The target was a DUF192 domain-containing protein, with this sequence: MKIKLRNSIIETDVADNPWKRMVGLSMSEKKNMFFPMPYESKWSLWMFAVKYPLKMIFIDKNKNVIDIKKAEPITSDPKTWKTYVPNKPCKYILETPFDLKVRIGDKLDW

The starting design was a 94-residue minibinder: NLETIKIREEYDDIDELVERIREIIREAEGKVFELVIKFRDFRVDLTIIWDPVKRRLFFEAEIHGRGPDGKEEFHFFQSYSARNLLAFLRFILG

This is the structural model for those sequences.
């Protein structure tokens, strides 16, 4: 899948069901992962992070970036278990291990 | 394709729910379980998938409901850890 951001194109995998999400998390390679949620809401994410830090980009139903959170890998220590809640309702989440130049207020297209 | 088992149940006691999920986990190798659970004012959509590559279960939960403060809550959880799933359920629903 390709997401247009200003003059750039972001290539991403799409995890639109539990099976694809499982397969995506099983891979060791760093990649972008796009999550369409079942409906727009302030989703609290309780994710078993991959082995590297991620940027979580929260996107509303109108394809606007409404929040960005940095997530760290979860360890077996329960004190490291963090939730990531967007400041506004989201319909889509883009997870990236890369330094994408995405800002709050950006309009995406796909 | 793995056999898919769909379950719809209702609980109001977290220890009973956790024990039921432990029972399902013991039977889940080689299968897919799709659970829709009503727990008080919460709906829990829990998927338990046997990952044949890693040879372990994968857990995904979507929870929507009204918390004790009267506000709506929306939770999305993923893990390969049954222990983390059960701790998450106790934290949110307990």
């Amino acid at each position: 899948m390709k997401i247009k951001l200003r003059n750039s194109i972001i290539e991403t995998d799409v995890a639109d069901n539990p099976w694809k999400r499982m397969v995506g998390l099983s891979m060791s390679e760093k990649k972008n992962m796009f999550f369409p949620m079942p409906y727009e809401s302030k989703w609290s994410l309780w994710m078993f992070a991959v082995k590297y830090p991620l940027k979580m980009i929260f996107i509303d139903k109108n394809k606007n970036v409404i929040d960005i959170k940095k997530a760290e890998p979860i360890t077996s220590d329960p004190k490291t278990w963090k939730t990531y809640v967007p400041n506004k309702p989201c319909k889509y989440i883009l997870e990236t291990p890369f330094d994408l130049k995405v800002r709050i207020g950006d309009k995406l297209d796909w | 394709n793995l056999e898919t088992i769909k379950i719809r149940e209702e609980y109001d006691d977290i220890d009973e729910l956790v024990e039921r999920i432990r029972e399902i986990i013991r039977e889940a190798e080689g299968k897919v379980f799709e659970l829709v659970i009503k727990f008080r004012d919460f709906r829990v959509d829990l998927t338990i998938i046997w990952d044949p590559v890693k040879r372990r279960l994968f857990f995904e939960a979507e929870i929507h409901g009204r918390g004790p403060d009267g506000k709506e809550e929306f939770h999305f959880f993923q893990s390969y850890s049954a222990r983390n799933l059960l701790a998450f359920l106790r934290f949110i629903l307990g």

The site had two adjoining parts. A target helix presented Pro18, Trp19, Arg21, Met22, Leu25 and Ser26, mainly to the binder's third and fourth strands. Beside it, the binder's fifth strand paired, backbone to backbone, with the target strand running from Ser44 to Trp46, while the binder's second helix covered the target's Trp46 and Trp81. All the structures and binding effects here came from computation, and none was measured.

We began with His75Thr, and the predicted hold on the target was looser. In the binder's fifth strand, His75 had rested against target Ser44 and hydrogen-bonded to target Trp46. The variant could not be placed reliably, but threonine was probably too short to do the same job.

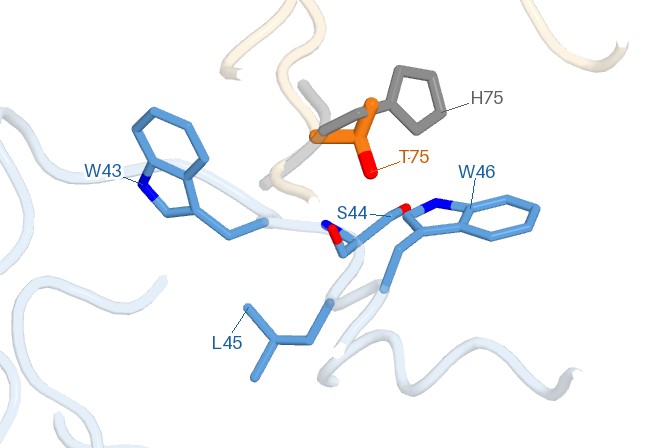
His75Thr laid onto the earlier pose, with the old side chain in gray, the new one in orange, and target Trp43, Ser44, Leu45 and Trp46 in blue. In every panel, a dashed line is a polar contact in that particular model; the description keeps to bonds found in a majority of the models.

The Phe58Pro/His64Asn substitutions greatly reduced predicted affinity. Both lay in the binder's fourth strand, where Phe58 had covered target Met22 and Leu25, and His64 had only grazed target Tyr39. No dependable complex emerged. Proline removes both the aromatic ring and a backbone amide hydrogen used in sheet pairing, making it the likelier culprit, though the changes were not separated.

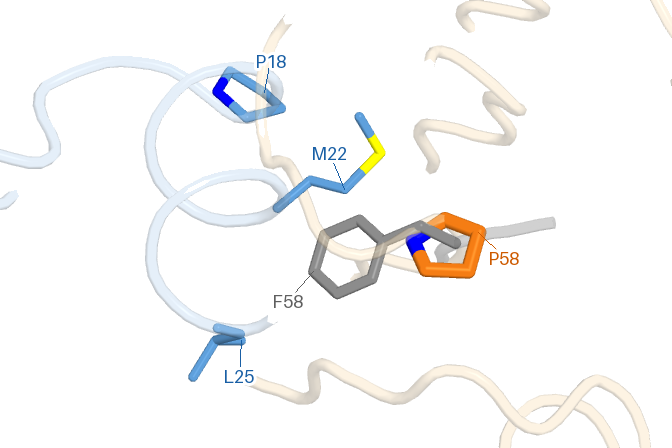
Phe58Pro laid onto the earlier pose, near target Pro18, Met22 and Leu25.

Glu60Asp/Asn84Ile, placed in the starting design, shifted computed binding sharply for the worse. The binder's Glu60 had touched target Pro18 and formed a salt bridge with target Arg21, while its helical Asn84 had brushed target Phe48 and Trp81. Aspartate keeps the charge with less reach, which may have strained the bridge, but the pose was uncertain and the isoleucine could also have contributed.

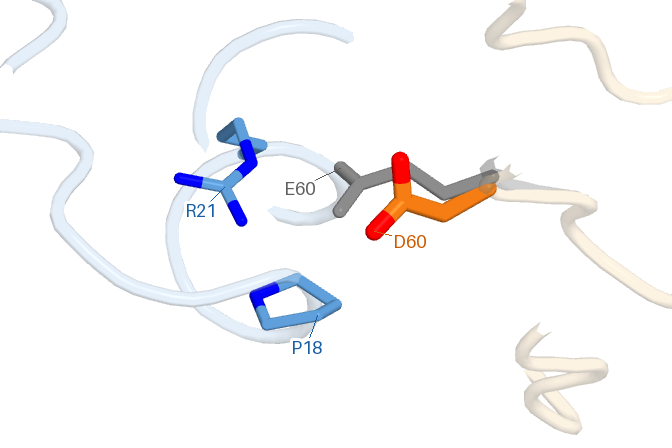
Glu60Asp laid onto the earlier pose, near target Pro18 and Arg21.

The binder with Phe74Trp roughly matched the starting design in predicted binding. Like phenylalanine, the larger ring lay against target Tyr39, Ser41 and Trp43, and the residue added hydrogen bonds to target Ser41 and Ser44. Farther along the fifth strand, however, binder Gln78 lost its backbone bonds to target Trp46 and Phe48. Gains and losses may have cancelled, and Phe74 stayed.

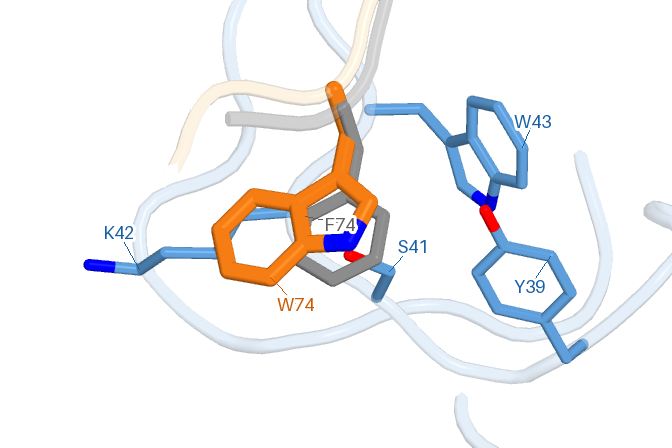
Phe74Trp beside target Tyr39, Ser41, Lys42 and Trp43.

With Phe58Leu/Phe77Met, modelled binding suffered badly. The binder gave up one ring against target Met22 and Leu25 and another against target Trp46, and no longer had a convincing placement. Both replacements were hydrophobic, suggesting that size or flatness mattered at one position at least.

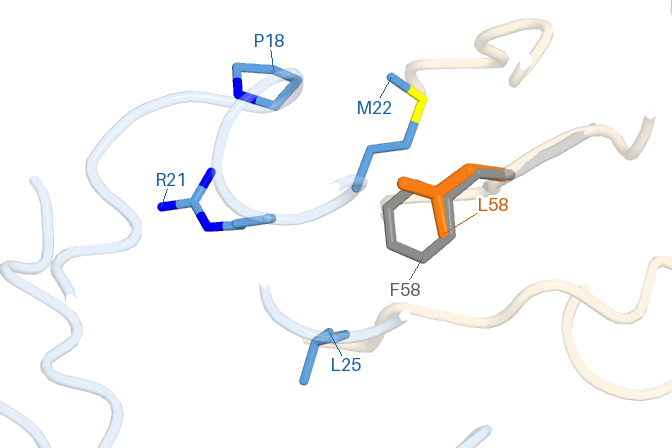
Phe58Leu with target Pro18, Arg21, Met22 and Leu25.

Leu2Arg/Asp51Leu was estimated to diminish binding. The binder's Leu2, in a loop, had scarcely reached target Trp19, whereas Asp51, in its third strand, had contacted target Met22 and hydrogen-bonded to target Ser26. A leucine side chain cannot make that bond, but without a trustworthy pose I could not assign the loss to either change.

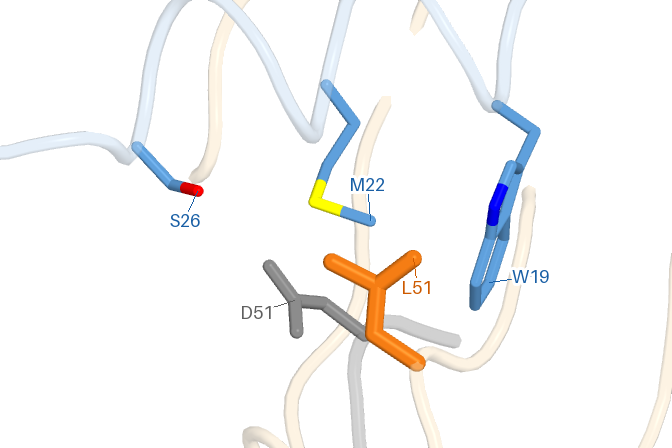
Asp51Leu with target Trp19, Met22 and Ser26.

Next came His75Phe/Gln78Met, and the predicted hold was far looser. On the binder's pairing strand, His75 had hydrogen-bonded to target Trp46, and Gln78 had leaned on target Leu25. The new arrangement was unresolved. Losing the histidine's polar ring would fit the threonine result, although the methionine might have shared the blame.

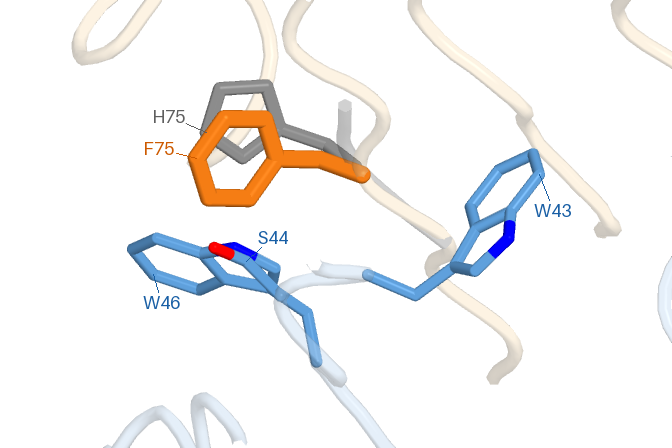
His75Phe laid onto the earlier pose, near target Trp43, Ser44 and Trp46.

The Glu62Phe substitution greatly enhanced predicted affinity. From the binder's fourth strand, glutamate had made only glancing contact with target Arg21 and Pro38. Phenylalanine settled against both and reached target Trp43, although binder Phe76 lost touch with the arginine. Proline, tryptophan and the flank of an arginine all offer good surfaces for an aromatic ring, which probably filled space the carboxylate had used poorly. This became the best design so far.

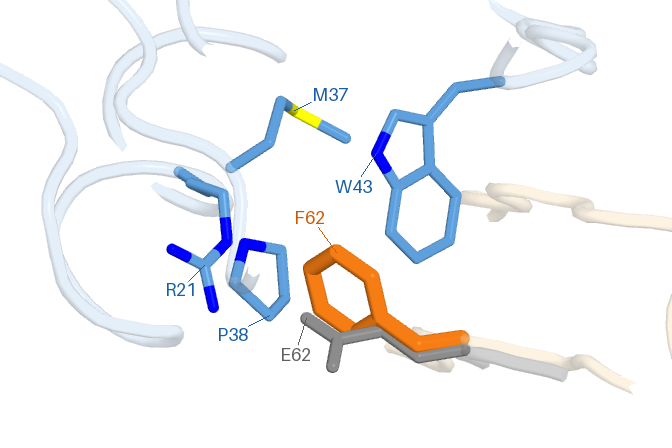
Glu62Phe among target Arg21, Met37, Pro38 and Trp43.

Ala87Glu/Phe91Pro, added to that design, left computed binding about where it was and was not kept. In the binder's second helix, position 87 traded contact with target Trp81 for a light touch on target Pro78, and position 91 let go of target Trp46. Binder Asn84 closed onto target Trp81, perhaps compensating, but the contacts did not really explain why a helical proline cost so little.

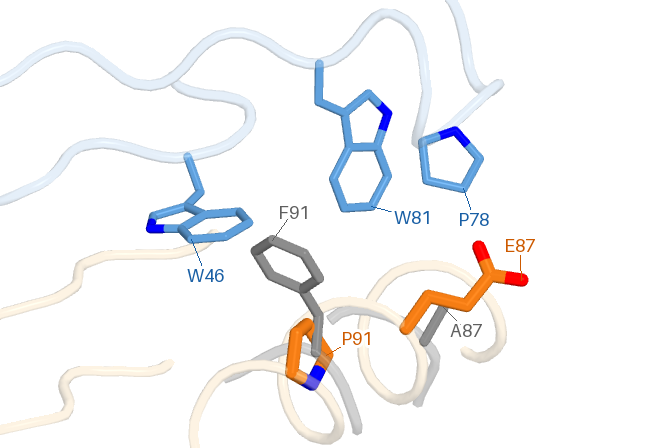
Ala87Glu/Phe91Pro with target Trp46, Pro78 and Trp81.

The binder with Ile49Tyr/Phe74Met was predicted to fall far short of the best design so far. Its third-strand Ile49 had nestled against target Pro18, Trp19 and Met22, and tyrosine kept only the proline. Binder Met74 still met target Tyr39, Ser41 and Trp43. The lost contacts pointed to a poor fit at 49, though removing the ring at 74 may also have hurt.

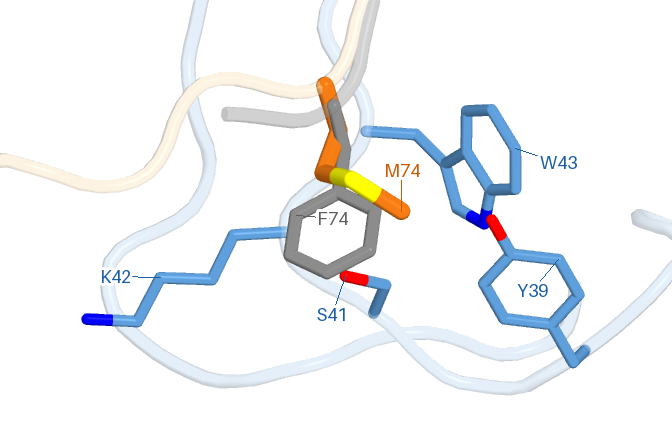
Phe74Met beside target Tyr39, Ser41, Lys42 and Trp43.

With Phe58Tyr/Asn84His, modelled binding improved, and both changes were carried forward. Binder Tyr58 still covered target Met22 and Leu25, while His84 sat against target Phe48 and Trp81, which asparagine had merely skimmed. Elsewhere, binder Tyr80 gained packing against target Met22 and a hydrogen bond to its backbone, and binder Phe76 took over from Glu60 in packing against target Arg21. Either new side chain, or these adjustments, could have helped.

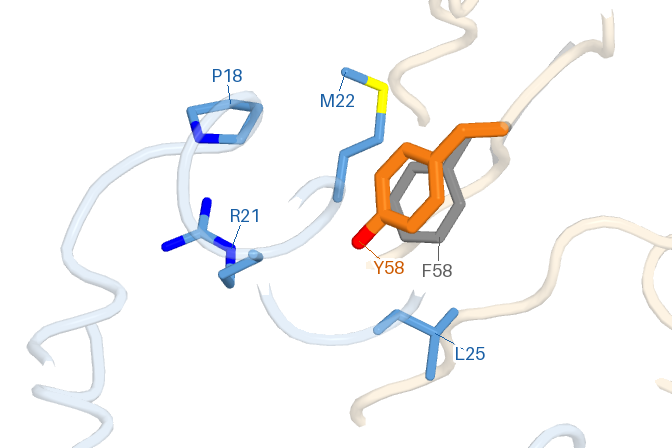
Phe58Tyr with target Pro18, Arg21, Met22 and Leu25.

Ile49Glu/His75Phe was estimated to diminish binding severely, leaving no credible pose. The first change put a charge where the binder had met the nonpolar patch of target Pro18, Trp19 and Met22. The second again removed the histidine's hydrogen bond to target Trp46. Both were plausible liabilities.

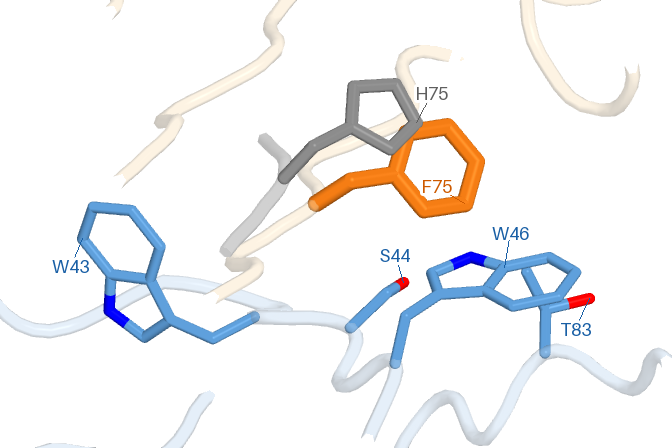
His75Phe with target Trp43, Ser44, Trp46 and Thr83.

Then came His84Phe, and the predicted hold was neither clearly tighter nor looser. The new ring stayed on target Phe48 but exchanged target Trp81 for Ser76, while binder Tyr58 picked up target Arg21. One ring seemed about as serviceable as the other on this helix, and His84 remained.

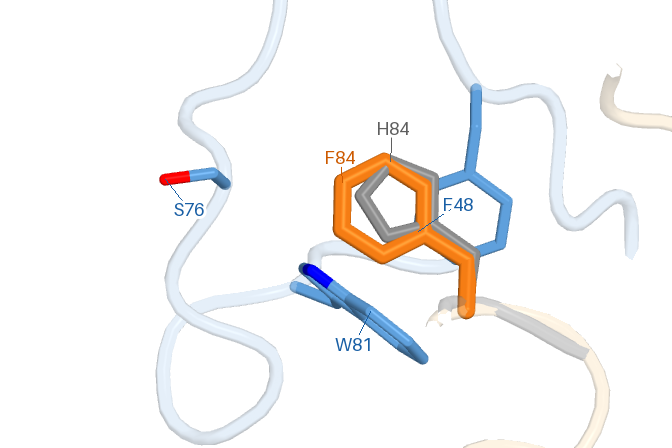
His84Phe with target Phe48, Ser76 and Trp81.

The Asp51Asn/Phe91Met substitutions enhanced predicted affinity, and both entered the best design so far. Binder Asn51 kept the contact with target Met22 without carrying a charge. Binder Met91 reached target Trp81 as well as Trp46, perhaps because a flexible chain fitted around the indoles more easily. Binder Tyr58 also gained target Arg21, while binder Thr47 left target Pro18. Neither change was tested alone.

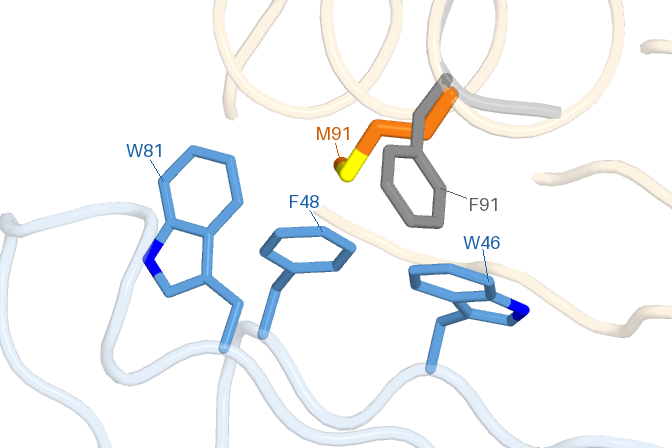
Phe91Met with target Trp46, Phe48 and Trp81.

Gln78Tyr, placed in this design, shifted computed binding unfavorably. The tyrosine retained target Leu25, reached target Phe35 and hydrogen-bonded to target Glu95, so the contacts alone did not explain the result. Accommodating the ring on the pairing strand, or partly burying that carboxylate, may have carried a cost.

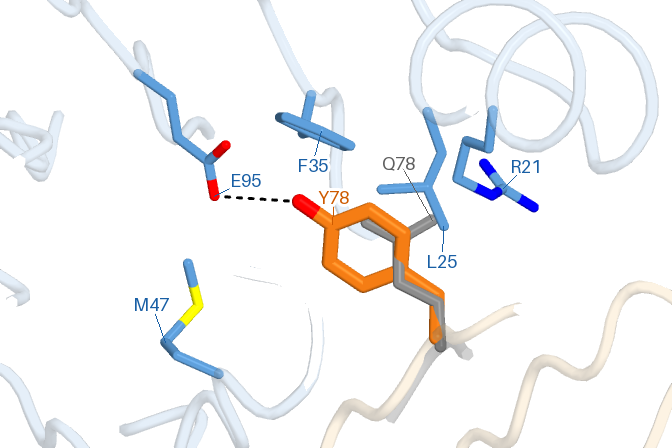
Gln78Tyr among target Arg21, Leu25, Phe35, Met47 and Glu95.

The binder with Phe76Tyr/His84Phe about matched the best design so far in predicted binding and was set aside. Its Tyr76 preserved the strand pairing and the contacts with target Met37 and Leu45, but both it and binder Phe62 lost target Arg21. Binder Phe84 held target Trp81 and swapped target Phe48 for Ile74 and Ser76. The packing seemed redistributed to no net benefit.

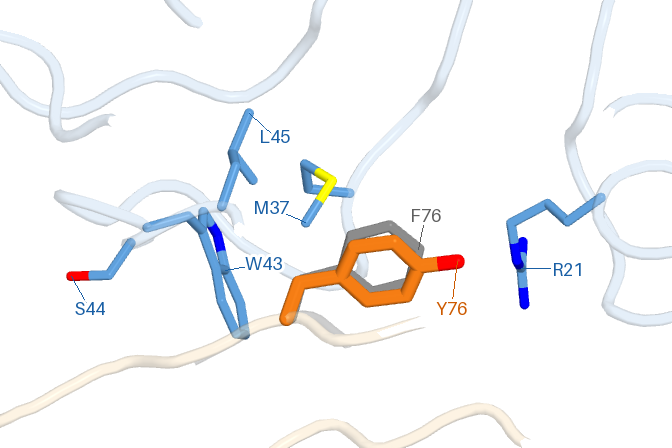
Phe76Tyr among target Arg21, Met37, Trp43, Ser44 and Leu45.

With His84Phe/Phe88Met, modelled binding was essentially unaffected, and neither change was kept. Both helix positions left target Phe48, with Phe84 now against target Met47 and Trp81, and Met88 against target Trp46 and Trp81. Binder Phe77 lost target Trp46 and Phe48, and binder Met91 lost target Trp81. A new hydrogen bond from binder Gln78 to the backbone of target Arg21 may have helped offset this.

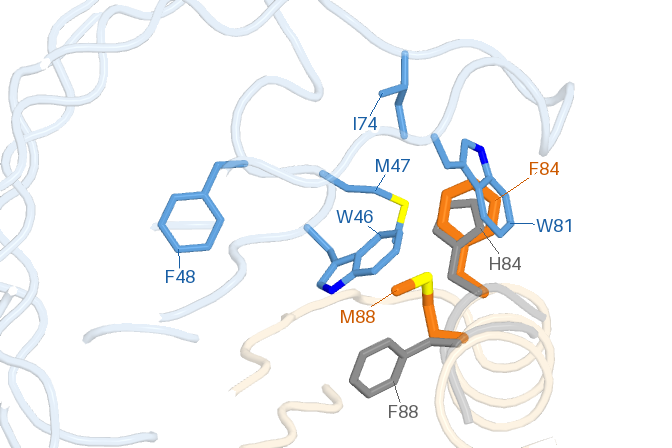
His84Phe/Phe88Met with target Trp46, Met47, Phe48, Ile74 and Trp81.

Tyr58Trp was estimated to diminish binding. The indole touched target Arg21, Met22 and Leu25 just as tyrosine had, but packing against that arginine passed from binder Phe76 to Glu60. The bulkier ring may have disturbed its neighbors without finding new partners.

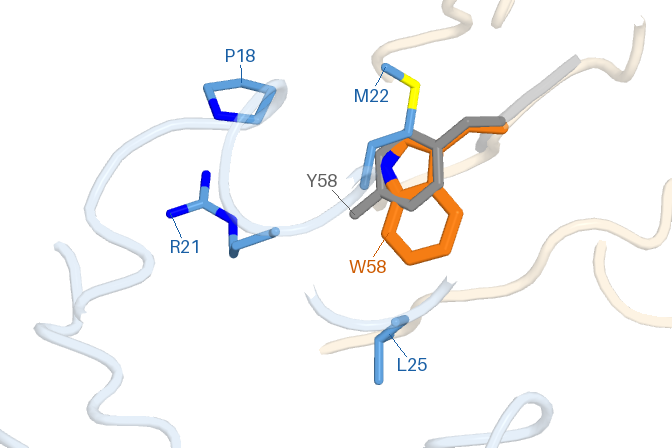
Tyr58Trp with target Pro18, Arg21, Met22 and Leu25.

For Tyr58Phe, the predicted hold was looser. Phenylalanine kept target Arg21, Met22 and Leu25, and binder Glu60 gained packing against the arginine. Because only the hydroxyl was removed, this variant indicated that it was useful in this background, although the contacts did not reveal why.

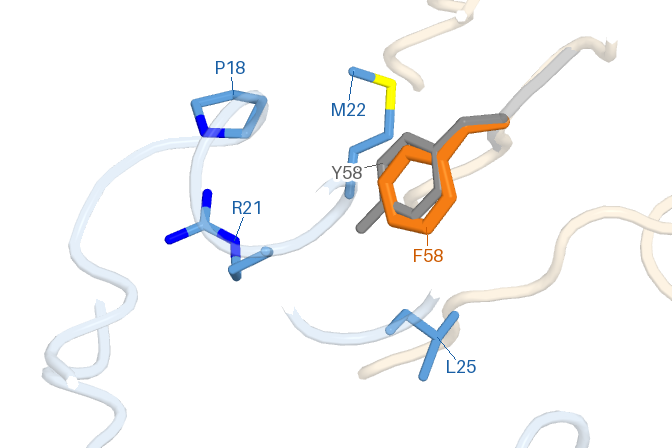
Tyr58Phe with target Pro18, Arg21, Met22 and Leu25.

The best design overall carried Asp51Asn/Phe58Tyr/Glu62Phe/Asn84His/Phe91Met, had a confidently modelled interface, and ranked far above the start in predicted binding: NLETIKIREEYDDIDELVERIREIIREAEGKVFELVIKFRDFRVDLTIIWNPVKRRLYFEAFIHGRGPDGKEEFHFFQSYSARHLLAFLRMILG

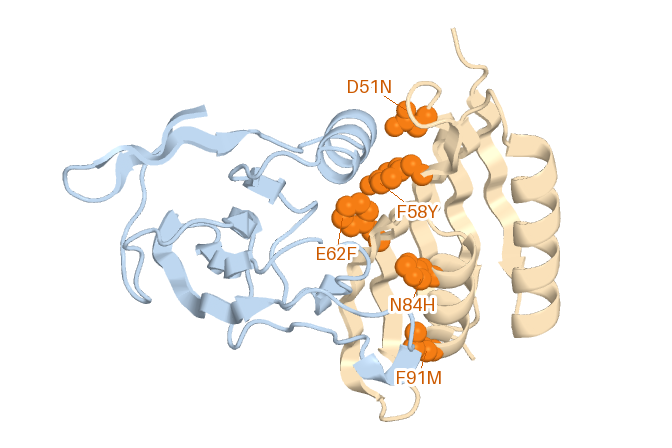
The final complex, with the target in pale blue, the binder in pale orange, and side chains that differ from the start as orange spheres.

Taken together, the predictions favored a binder that paired with the target's Ser44 to Trp46 strand through positions 74 and 76, with aromatic rings at both and a hydrogen-bonding histidine between them. Facing the target helix, they favored a compact hydrophobic isoleucine at binder position 49, tyrosine over phenylalanine or tryptophan at 58, and a glutamate at 60 bridging to target Arg21. The clearest single gain came from phenylalanine at 62, against target Arg21, Pro38 and Trp43.

Around target Trp46, Phe48 and Trp81, the best design used binder Phe77, His84, Phe88 and Met91, though the helix positions tolerated alternatives, and His84, Met91 and Asn51 each arrived as half of a pair. The predictions argued directly against threonine at binder position 75 and tyrosine at 78. With less certainty, since the changes came in pairs, they also disfavored charge or bulk at 49, leucine at 51, loss of the ring at 58, a shorter acid at 60 and a nonpolar ring at 75.